The target is a DUF6318 domain-containing protein from Actinomyces, and the sequence shown may be only one domain of it. The binder is a minibinder of 69 residues, in three helices joined by loops.

Target sequence: MDEQTPEGAIATAEYLLSLIPYISATGDLSLWQEHTEDSGCVFCQSVTDNTNSLHAQGGWEEIWNTNVTQSGYADPEQGYHYSRVDLVFDHDAVYRYDGSGSDPQVYEAQTQKMMTFALIYRDGQWLLGEAEVYEEDQ

The site is mostly a strand surface. Gln70, Ser71, Gly72, Tyr73 and Ala74 run along one part of it, and Arg84, Asp86, Val88 and Met114 lie on others. A helix contributes Pro6, Glu7 and Ile10 at one edge, while loops near the end of the chain supply Tyr134 and the acidic residues Glu135 and Glu136. The site therefore offers greasy patches, exposed strand backbone and charges of both signs.

Starting binder: NKYVRRIRAYLRFLSATYLEDKTRKWLLKEGEEYLKKLEKFVEETGDEEAKKELEENRKIYEEFKRASQ

Computed backbone of the complex, before any changes:
């Protein structure tokens, strides 16, 4: 994933996707932040805020798994500096505990969920500059 | 409108510069299906934004299909 190639960018996006369950389960943002830009990423800020808020109230998620089924890489569009990686993936059910002692909120397993990653190669690694999540409708 | 958002995301995927064969085949199949769904949505609603998306995205899909020959 440290190579400046389409394959390296795809591997980075897959790694970042795999970190999301870990972050939510543990509250540990350190690995995530090693691969994200410090500012300008709305998705990254949302991940940080949601993680810190959940864990500050004593909440967490049980670890959940993703399975990437399709991937693609695009070079930066004219006038834009980020490459794009698109992933299509499935994930299992998410059990979220809010820290109150109540039963978990259950988010059903999903198939063919899509996520896009804006990545820039800097100092020997790919860094996330933005991301967006899309769900299969119906 | 989640339906339109997902179709837009899919159709941006068509601009990929590097794809595995299995993903290319998947995109060709899903593209036909999503365009038909978008056509039906536009016909039923008259949504102007969706109509613009349909016109733009049909061109992109046809170019992708041609380049995938």
């Amino acid at each position: 994933m440290d190579e400046q190639t389409p394959e390296g960018a795809i591997a980075t996006a897959e790694y970042l996707l795999s970190l999301i369950p870990y972050i939510s389960a543990t509250g540990d943002l350190s690995l995530w932040q090693e691969h994200t830009e410090d500012s300008g990423c709305v998705f990254c800020q949302s991940v940080t805020d949601n993680t810190n808020s959940l864990h500050a109230q004593g909440g967490w998620e049980e670890i959940w798994n993703t399975n990437v089924t399709q991937s693609g890489y695009a070079d930066p569009e004219q006038g834009y500096h980020y490459s794009r990686v698109d992933l299509v993936f499935d994930h299992d059910a998410v059990y979220r505990y809010d820290g109150s002692g109540s039963d978990p909120q259950v988010y059903e397993a999903q198939t063919q969920k899509m996520m896009t990653f804006a990545l820039i190669y800097r100092d020997g690694q790919w860094l996330l500059g933005e991301a967006e999540v899309y769900e299969e409708d119906q | 409108n989640k339906y339109v958002r997902r179709i837009r995301a899919y159709l941006r995927f068509l601009s990929a510069t590097y794809l595995e064969d299995k993903t290319r085949k998947w995109l060709l199949k899903e593209g036909e299906e999503y365009l038909k769904k978008l056509e039906k949505f536009v016909e039923e609603t008259g949504d102007e934004e969706a109509k613009k998306e349909l016109e733009e995205n049909r061109k992109i899909y046809e170019e992708f299909k041609r380049a995938s020959q």

The starting binder meets this surface mainly through helix 1, the loop after it and the beginning of helix 2. All structures and outcomes here were computed, not measured: the effects are read from predicted complexes judged at their interface. In each round, mutations were made to the template, the best design so far, and kept only if the prediction improved.

## Round 1: Tyr10, Arg12 and Leu19

Asparagine in place of Tyr10, tyrosine in place of Arg12 and phenylalanine in place of Leu19 were combined, and the design is predicted to bind much worse. In the template, Arg12 lay against target Arg84 and its backbone hydrogen-bonded to that residue. Tyr10 only grazed target Met114, and Leu19 only grazed Ser71 and Gly72. The variant had no reliably predicted placement, so its new contacts cannot be read, nor can the loss be assigned to one mutation. The template stayed the same.

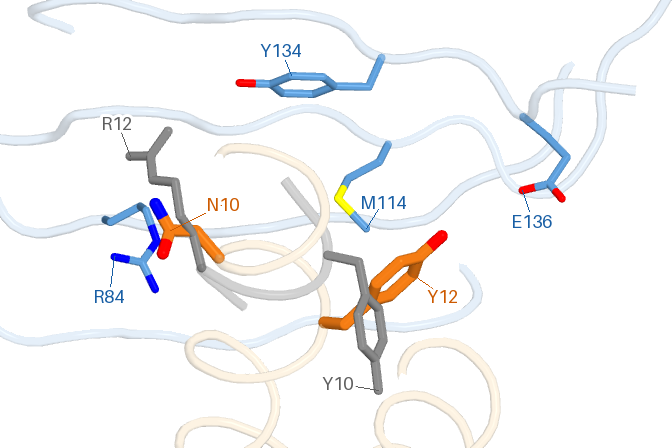
Asparagine in place of Tyr10 and tyrosine in place of Arg12, laid onto the earlier pose, with old side chains gray, new ones orange and target Arg84, Met114, Tyr134 and Glu136 blue. The close-ups each come from a single predicted structure, whose polar contacts are dashed; some don't hold up in repeat predictions, and the text doesn't count them.

## Round 2: Trp26

With asparagine in place of Trp26, in helix 2, predicted binding was greatly reduced. The tryptophan had covered target Gln70 and Val88. Asparagine is smaller and polar, so it probably could not replace that broad hydrophobic contact, and the model lost confidence in how the binder docks. Trp26 was retained.

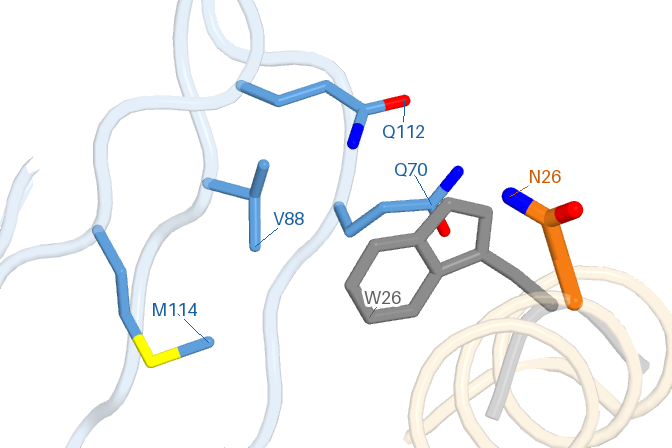
Asparagine in place of Trp26, laid onto the earlier pose, near target Gln70, Val88, Gln112 and Met114.

## Round 3: Thr17, Tyr18 and Trp26

Methionine in place of Thr17, arginine in place of Tyr18 and histidine in place of Trp26 gave a much weaker modelled interaction. Thr17 and Tyr18, in the loop after helix 1, both formed backbone-to-backbone hydrogen bonds with target Tyr73. The Thr17 side chain also hydrogen-bonded to the backbone of Tyr73 and Asp75, while Tyr18 sat among Pro6, Glu7, Ile10 and Tyr73. No dependable docking was predicted for the variant, and the three effects cannot be separated. The template was unchanged.

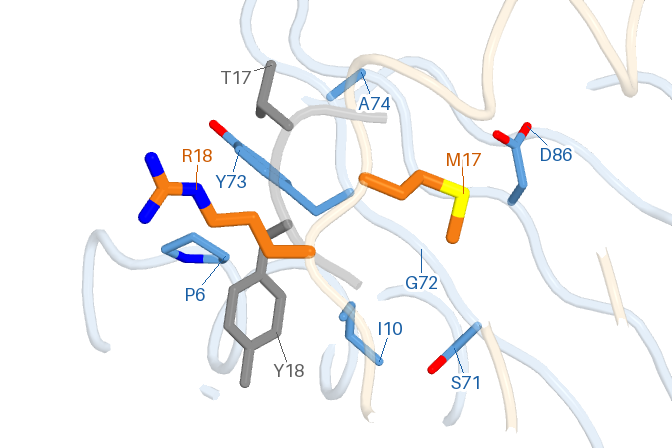
Methionine in place of Thr17 and arginine in place of Tyr18, laid onto the earlier pose, near target Pro6, Ile10, Ser71, Gly72, Tyr73, Ala74 and Asp86.

## Round 4: Arg5, Arg6 and Tyr18

Glutamine in place of Arg5, tyrosine in place of Arg6 and arginine in place of Tyr18 were tried together, and the variant is predicted to bind far worse. Arg5 had no lasting contact with the target, but Arg6 formed a salt bridge with target Glu136, which an uncharged tyrosine cannot do. Tyr18 also lost its aromatic ring. Either change might have contributed, but the prediction gave no trustworthy pose to decide between them. The earlier template went forward.

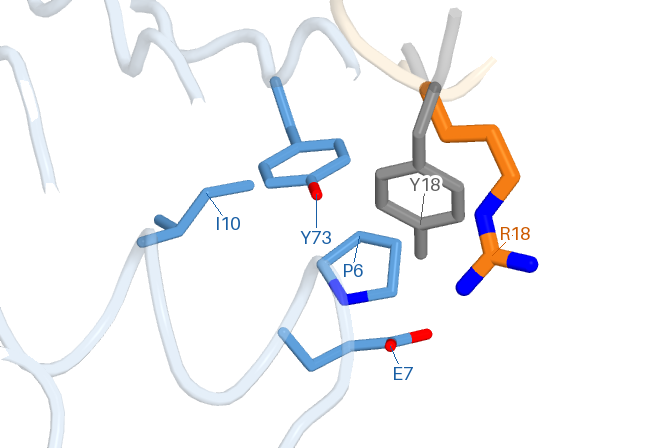
Arginine in place of Tyr18, laid onto the earlier pose, near target Pro6, Glu7, Ile10 and Tyr73.

## Round 5: Tyr10

Tryptophan in place of Tyr10, in helix 1, is predicted to bind worse, though the drop was less severe than in the earlier rounds. Tyr10 made only light contact with target Met114. The larger tryptophan may have been too bulky here, but its placement was not predicted confidently enough to show this. Tyr10 stayed.

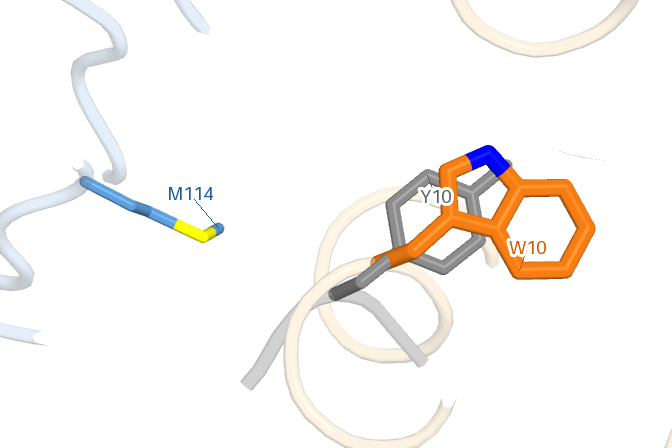
Tryptophan in place of Tyr10, near target Met114.

## Round 6: Asn57

With leucine in place of Asn57, in helix 3, the modelled interaction became much stronger. Neither side chain had a steady contact with the target. Elsewhere, binder Phe13 gained contact with target Gln70, and Trp26 reached Gln112. Those small gains do not obviously explain so large an effect; the hydrophobic leucine may instead help the binder's own helices hold together. Leu57 became part of the template.

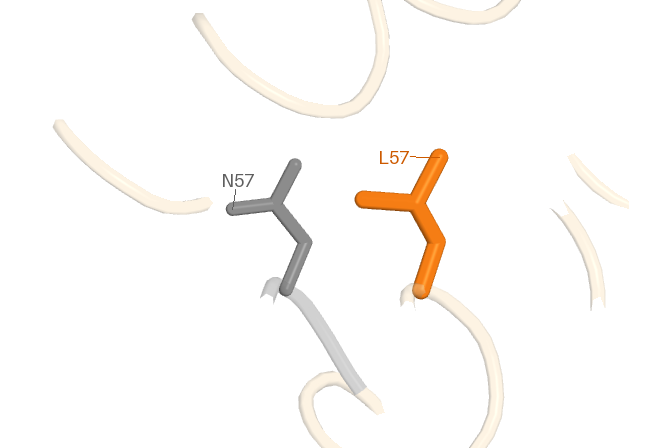
Leucine in place of Asn57, with no target residue close enough to be drawn.

## Round 7: Ser68

Alanine in place of Ser68, near the end of helix 3, left predicted binding essentially unchanged. Neither residue had a steady contact with the target, which fits the neutral result. The template kept Ser68.

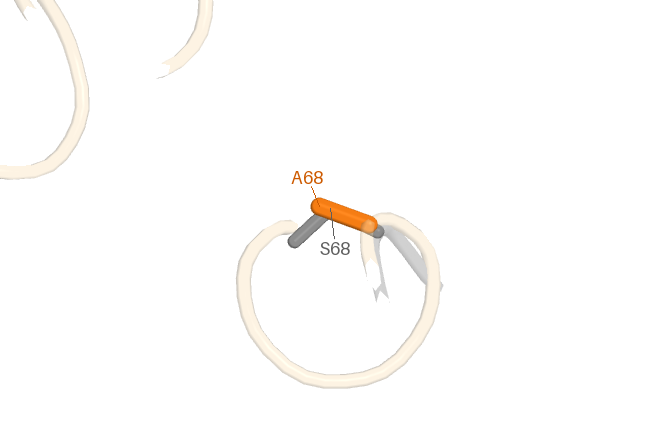
Alanine in place of Ser68, with no target residue close enough to be drawn.

## Round 8: Phe13

Methionine in place of Phe13, in helix 1, improved predicted binding. Phe13 had touched target Gln70, Ser71, Gly72, Asp86, Val88 and Met114. Methionine gave up Gln70 and Gly72 but held the other four, while binder Arg6 and Ala9 gained contact with Met114. A flexible hydrophobic chain may fit this patch better than a rigid ring. Met13 joined the template.

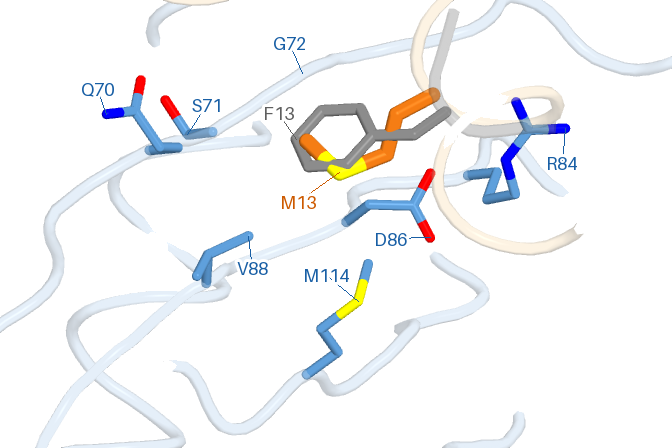
Methionine in place of Phe13, near target Gln70, Ser71, Gly72, Arg84, Asp86, Val88 and Met114.

## Round 9: Ala16

Valine in place of Ala16, in the loop just after helix 1, is predicted to bind much worse. Alanine had lightly touched target Tyr73 and Ala74; valine pressed against both more fully, yet neighbouring Thr17 lost its contact with Asp75. The added bulk, branched close to the backbone, may have disturbed the loop. Ala16 was kept.

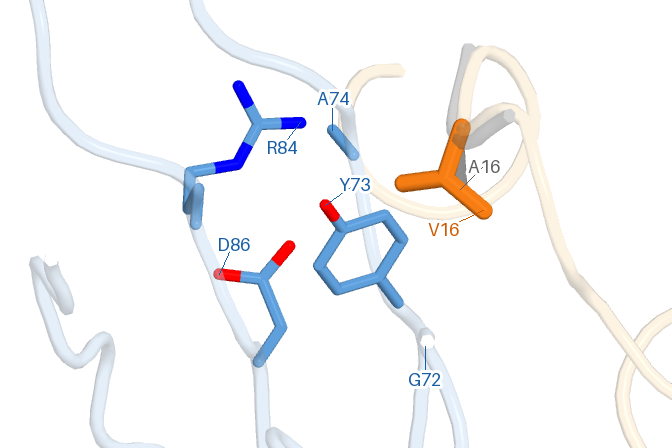
Valine in place of Ala16, near target Gly72, Tyr73, Ala74, Arg84 and Asp86.

## Round 10: Met13

Threonine in place of Met13 caused a large drop in predicted binding. Methionine had lain against target Ser71, Asp86, Val88 and Met114. Threonine is shorter and more polar, so it probably filled this hydrophobic patch poorly, and the binder's docking could no longer be predicted with confidence. The template held on to Met13.

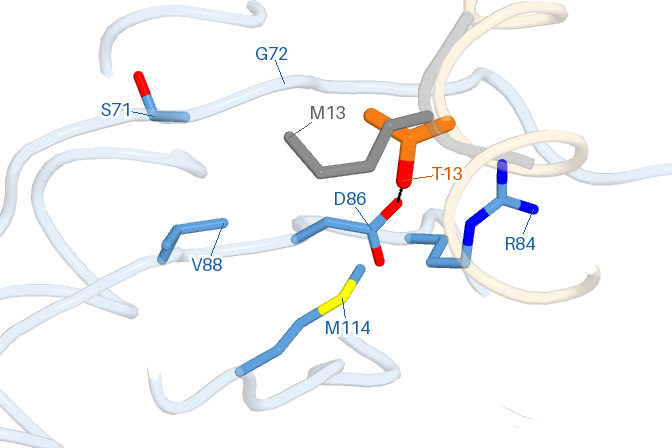
Threonine in place of Met13, near target Ser71, Gly72, Arg84, Asp86, Val88 and Met114.

## Round 11: Tyr10, Gly31 and Glu56

Leucine in place of Tyr10, alanine in place of Gly31 and lysine in place of Glu56 together gave better predicted binding. Leu10 preserved the contact with target Met114 that Tyr10 had made in this template. Positions 31 and 56, in helices 2 and 3, had no steady target contact before or after. Met13 regained Gln70, and Ser15 gained a hydrogen bond to Arg84. The improvement belongs to the set, since no mutation was isolated, and all three were carried forward.

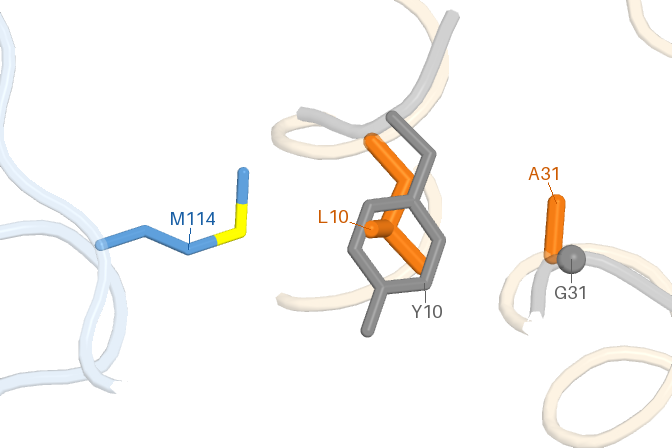
Leucine in place of Tyr10 and alanine in place of Gly31, near target Met114.

## Round 12: Arg6, Thr17 and Glu30

Valine in place of Arg6, leucine in place of Thr17 and aspartate in place of Glu30 are together predicted to bind far worse. Arg6 now formed a salt bridge with target Glu135 and hydrogen-bonded to the backbone of Gln112, while Thr17 still bonded to the backbone of Tyr73 and Asp75. Glu30 merely brushed Gln112. Valine and leucine cannot make such polar side-chain bonds, but without a reliable pose the blame cannot be divided. The template did not change.

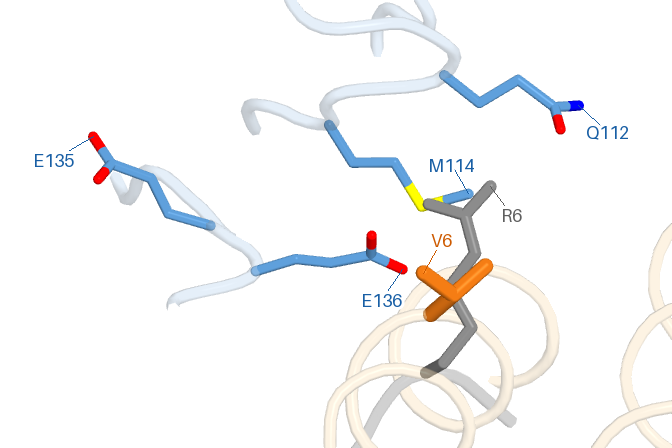
Valine in place of Arg6, near target Gln112, Met114, Glu135 and Glu136.

## Round 13: Ala16

With methionine in place of Ala16, predicted binding was about the same. The longer side chain spread over target Gly72, Tyr73, Ala74, Arg84, Val85 and Asp86. In exchange, Ser15 lost its hydrogen bond to Arg84, and Thr17 lost its side-chain bond to the backbone of Tyr73 and its contact with Ala74. These gains and losses may roughly cancel. Ala16 remained in the template.

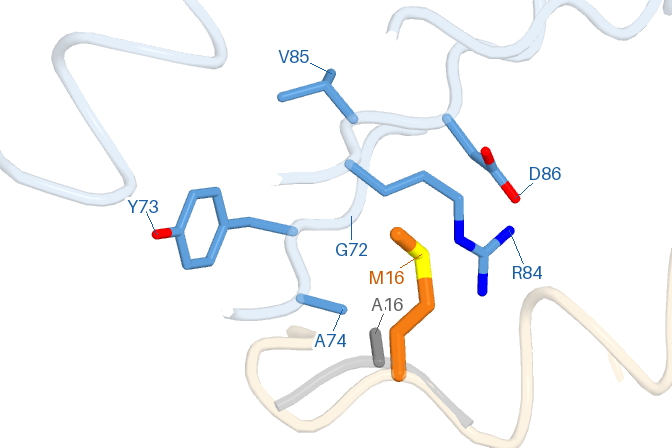
Methionine in place of Ala16, near target Gly72, Tyr73, Ala74, Arg84, Val85 and Asp86.

## Round 14: Tyr18

Aspartate in place of Tyr18 made the modelled interaction much weaker. Tyr18 had nestled among target Pro6, Glu7, Ile10 and Tyr73, with a hydrogen bond to Glu7. Aspartate has no ring to cover the hydrophobic residues, and its negative charge is likely to be unwelcome near Glu7. The predicted docking became unreliable, and Tyr18 was retained.

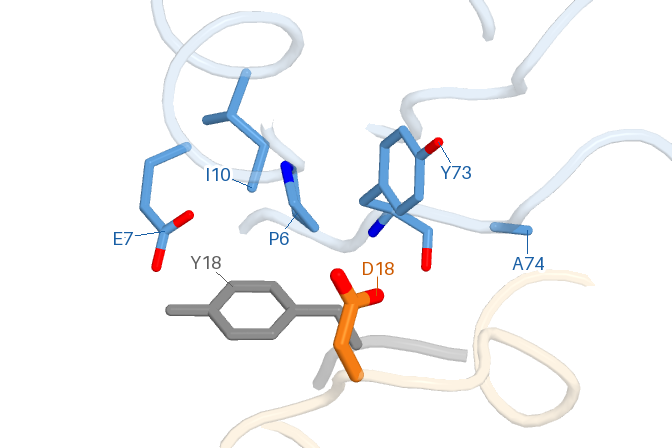
Aspartate in place of Tyr18, laid onto the earlier pose, near target Pro6, Glu7, Ile10, Tyr73 and Ala74.

## Round 15: Ala9, Ala16 and Thr23

Valine in place of Ala9, isoleucine in place of Ala16 and arginine in place of Thr23 greatly reduced predicted binding. The binder also settled in a different pose. Val9 moved from target Met114 and Tyr134 to Val42, Glu130 and Glu132, and Ile16 met Tyr82 and Ala118. Thr23 had hydrogen-bonded to Gln70; Arg23 instead formed a salt bridge with Asp86, but lay close to the like-charged Arg84. Which mutation caused the shift is unclear. The template stayed in place.

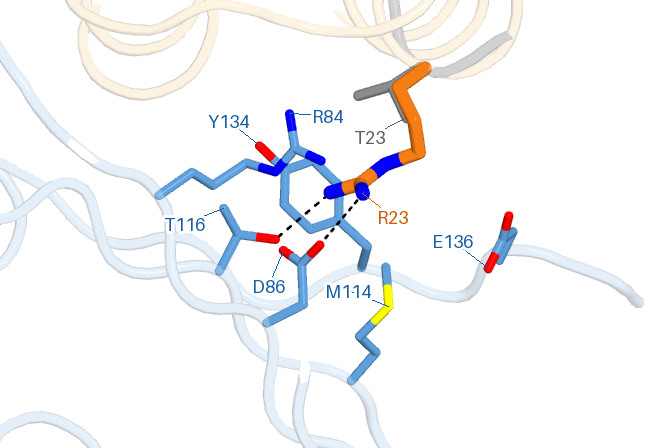
Arginine in place of Thr23, with the old binder laid onto the new pose, near target Arg84, Asp86, Met114, Thr116, Tyr134 and Glu136.

## Round 16: Leu10

Lysine in place of Leu10 is predicted to bind far worse. Leu10 had rested on target Met114, and lysine kept no steady contact. Nearby, Arg6 gained a salt bridge with Asp137 but lost its hydrogen bond to the backbone of Gln112 and its contact with Met114. A charged side chain is probably a poor partner for hydrophobic Met114. Leu10 was kept.

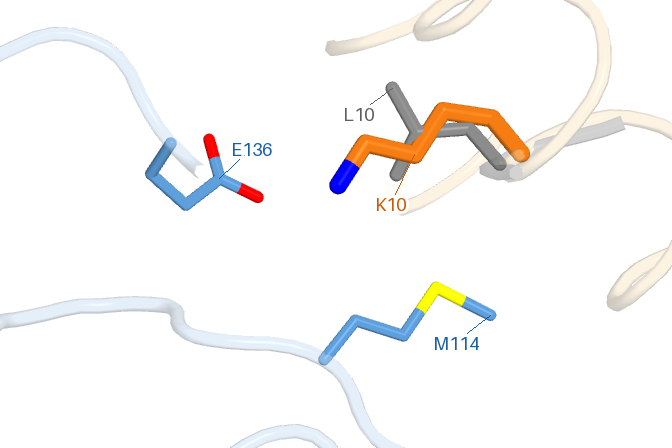
Lysine in place of Leu10, near target Met114 and Glu136.

## Round 17: Tyr18

Phenylalanine in place of Tyr18 left predicted binding nearly unchanged. The ring still touched target Pro6, Glu7, Ile10 and Tyr73, and the backbone bond to Tyr73 survived. Only the hydrogen bond to Glu7 disappeared, which suggests that the aromatic contact matters more than the hydroxyl. The template kept its tyrosine.

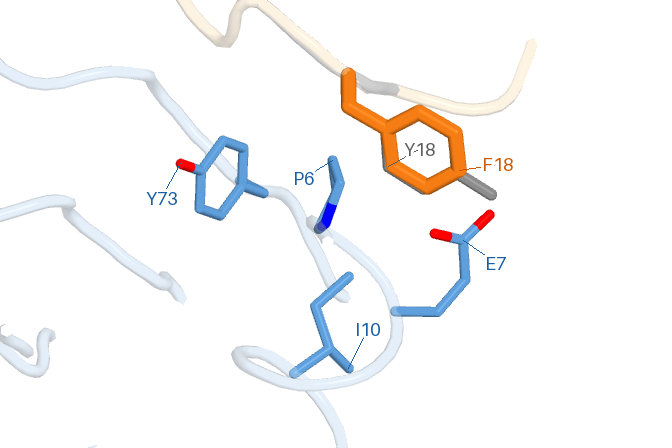
Phenylalanine in place of Tyr18, near target Pro6, Glu7, Ile10 and Tyr73.

## Round 18: Ala16

Isoleucine in place of Ala16 led to much worse predicted binding. It gained fuller contact with target Gly72, Tyr73, Arg84 and Asp86, but Thr17 lost its backbone-to-backbone bond with Tyr73, and Ser15 lost its hydrogen bond to Arg84. Like valine, isoleucine branches next to the backbone, which may strain this loop. Ala16 stayed.

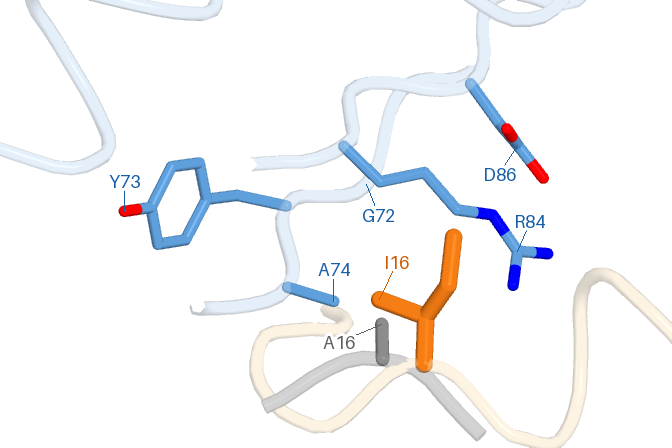
Isoleucine in place of Ala16, near target Gly72, Tyr73, Ala74, Arg84 and Asp86.

## Round 19: Ala9, Met13 and Glu30

Serine in place of Ala9, asparagine in place of Met13 and glutamine in place of Glu30 together are predicted to bind much worse. Ala9 had touched target Met114 and Tyr134, and Met13 had covered Gln70, Ser71, Asp86, Val88 and Met114. Asparagine's polarity is a likely handicap at position 13, but the mutations were not separated and no dependable pose emerged. The template was left as it was.

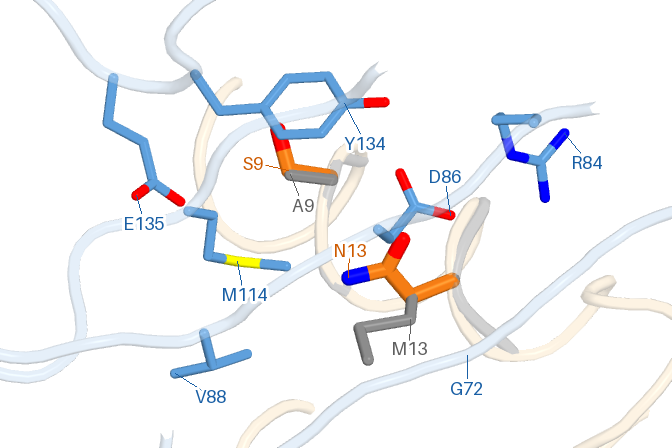
Serine in place of Ala9 and asparagine in place of Met13, laid onto the earlier pose, near target Gly72, Arg84, Asp86, Val88, Met114, Tyr134 and Glu135.

## The final design

The best design is the template set in round 11. It carries Leu10, Met13, Ala31, Lys56 and Leu57, and is predicted to bind far better than the starting binder.

Final sequence: NKYVRRIRALLRMLSATYLEDKTRKWLLKEAEEYLKKLEKFVEETGDEEAKKELEKLRKIYEEFKRASQ

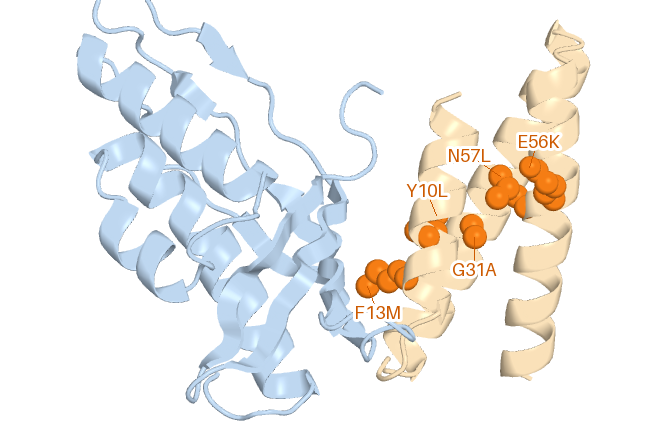
The whole final complex, with the target pale blue, the binder pale orange and the side chains that differ from the start shown as orange spheres.

## What this target wants from a binder

The predictions favor a hydrophobic core to the interface. Position 13 wants a hydrophobic side chain facing target Val88 and Met114: methionine did better than phenylalanine, and threonine failed. Position 10, also over Met114, accepts leucine, although its benefit was seen only alongside two other mutations; tryptophan and lysine were both worse. Position 26 favors tryptophan over asparagine, for its cover of Gln70 and Val88.

At the edge formed by Pro6, Ile10 and Tyr73, position 18 needs an aromatic ring. Tyrosine and phenylalanine were nearly equal, while aspartate was much worse. The loop beside it should keep its bonds to the backbone of Tyr73. There, position 16 tolerates alanine or methionine but not valine or isoleucine, even though both made fuller contact with the target.

Arg6 suits the acidic end of the site, and Thr17 suits the exposed backbone of Tyr73 and Asp75, but replacements at both were tested only in combination, so their importance is less certain. The same caution applies to Ala9, Arg12 and Thr23.

Finally, the predictions favor attention to residues away from the interface: leucine at position 57 brought a large improvement without touching the target. The choices to avoid are polar or charged groups over the hydrophobic patches, and branched bulk in the loop at position 16.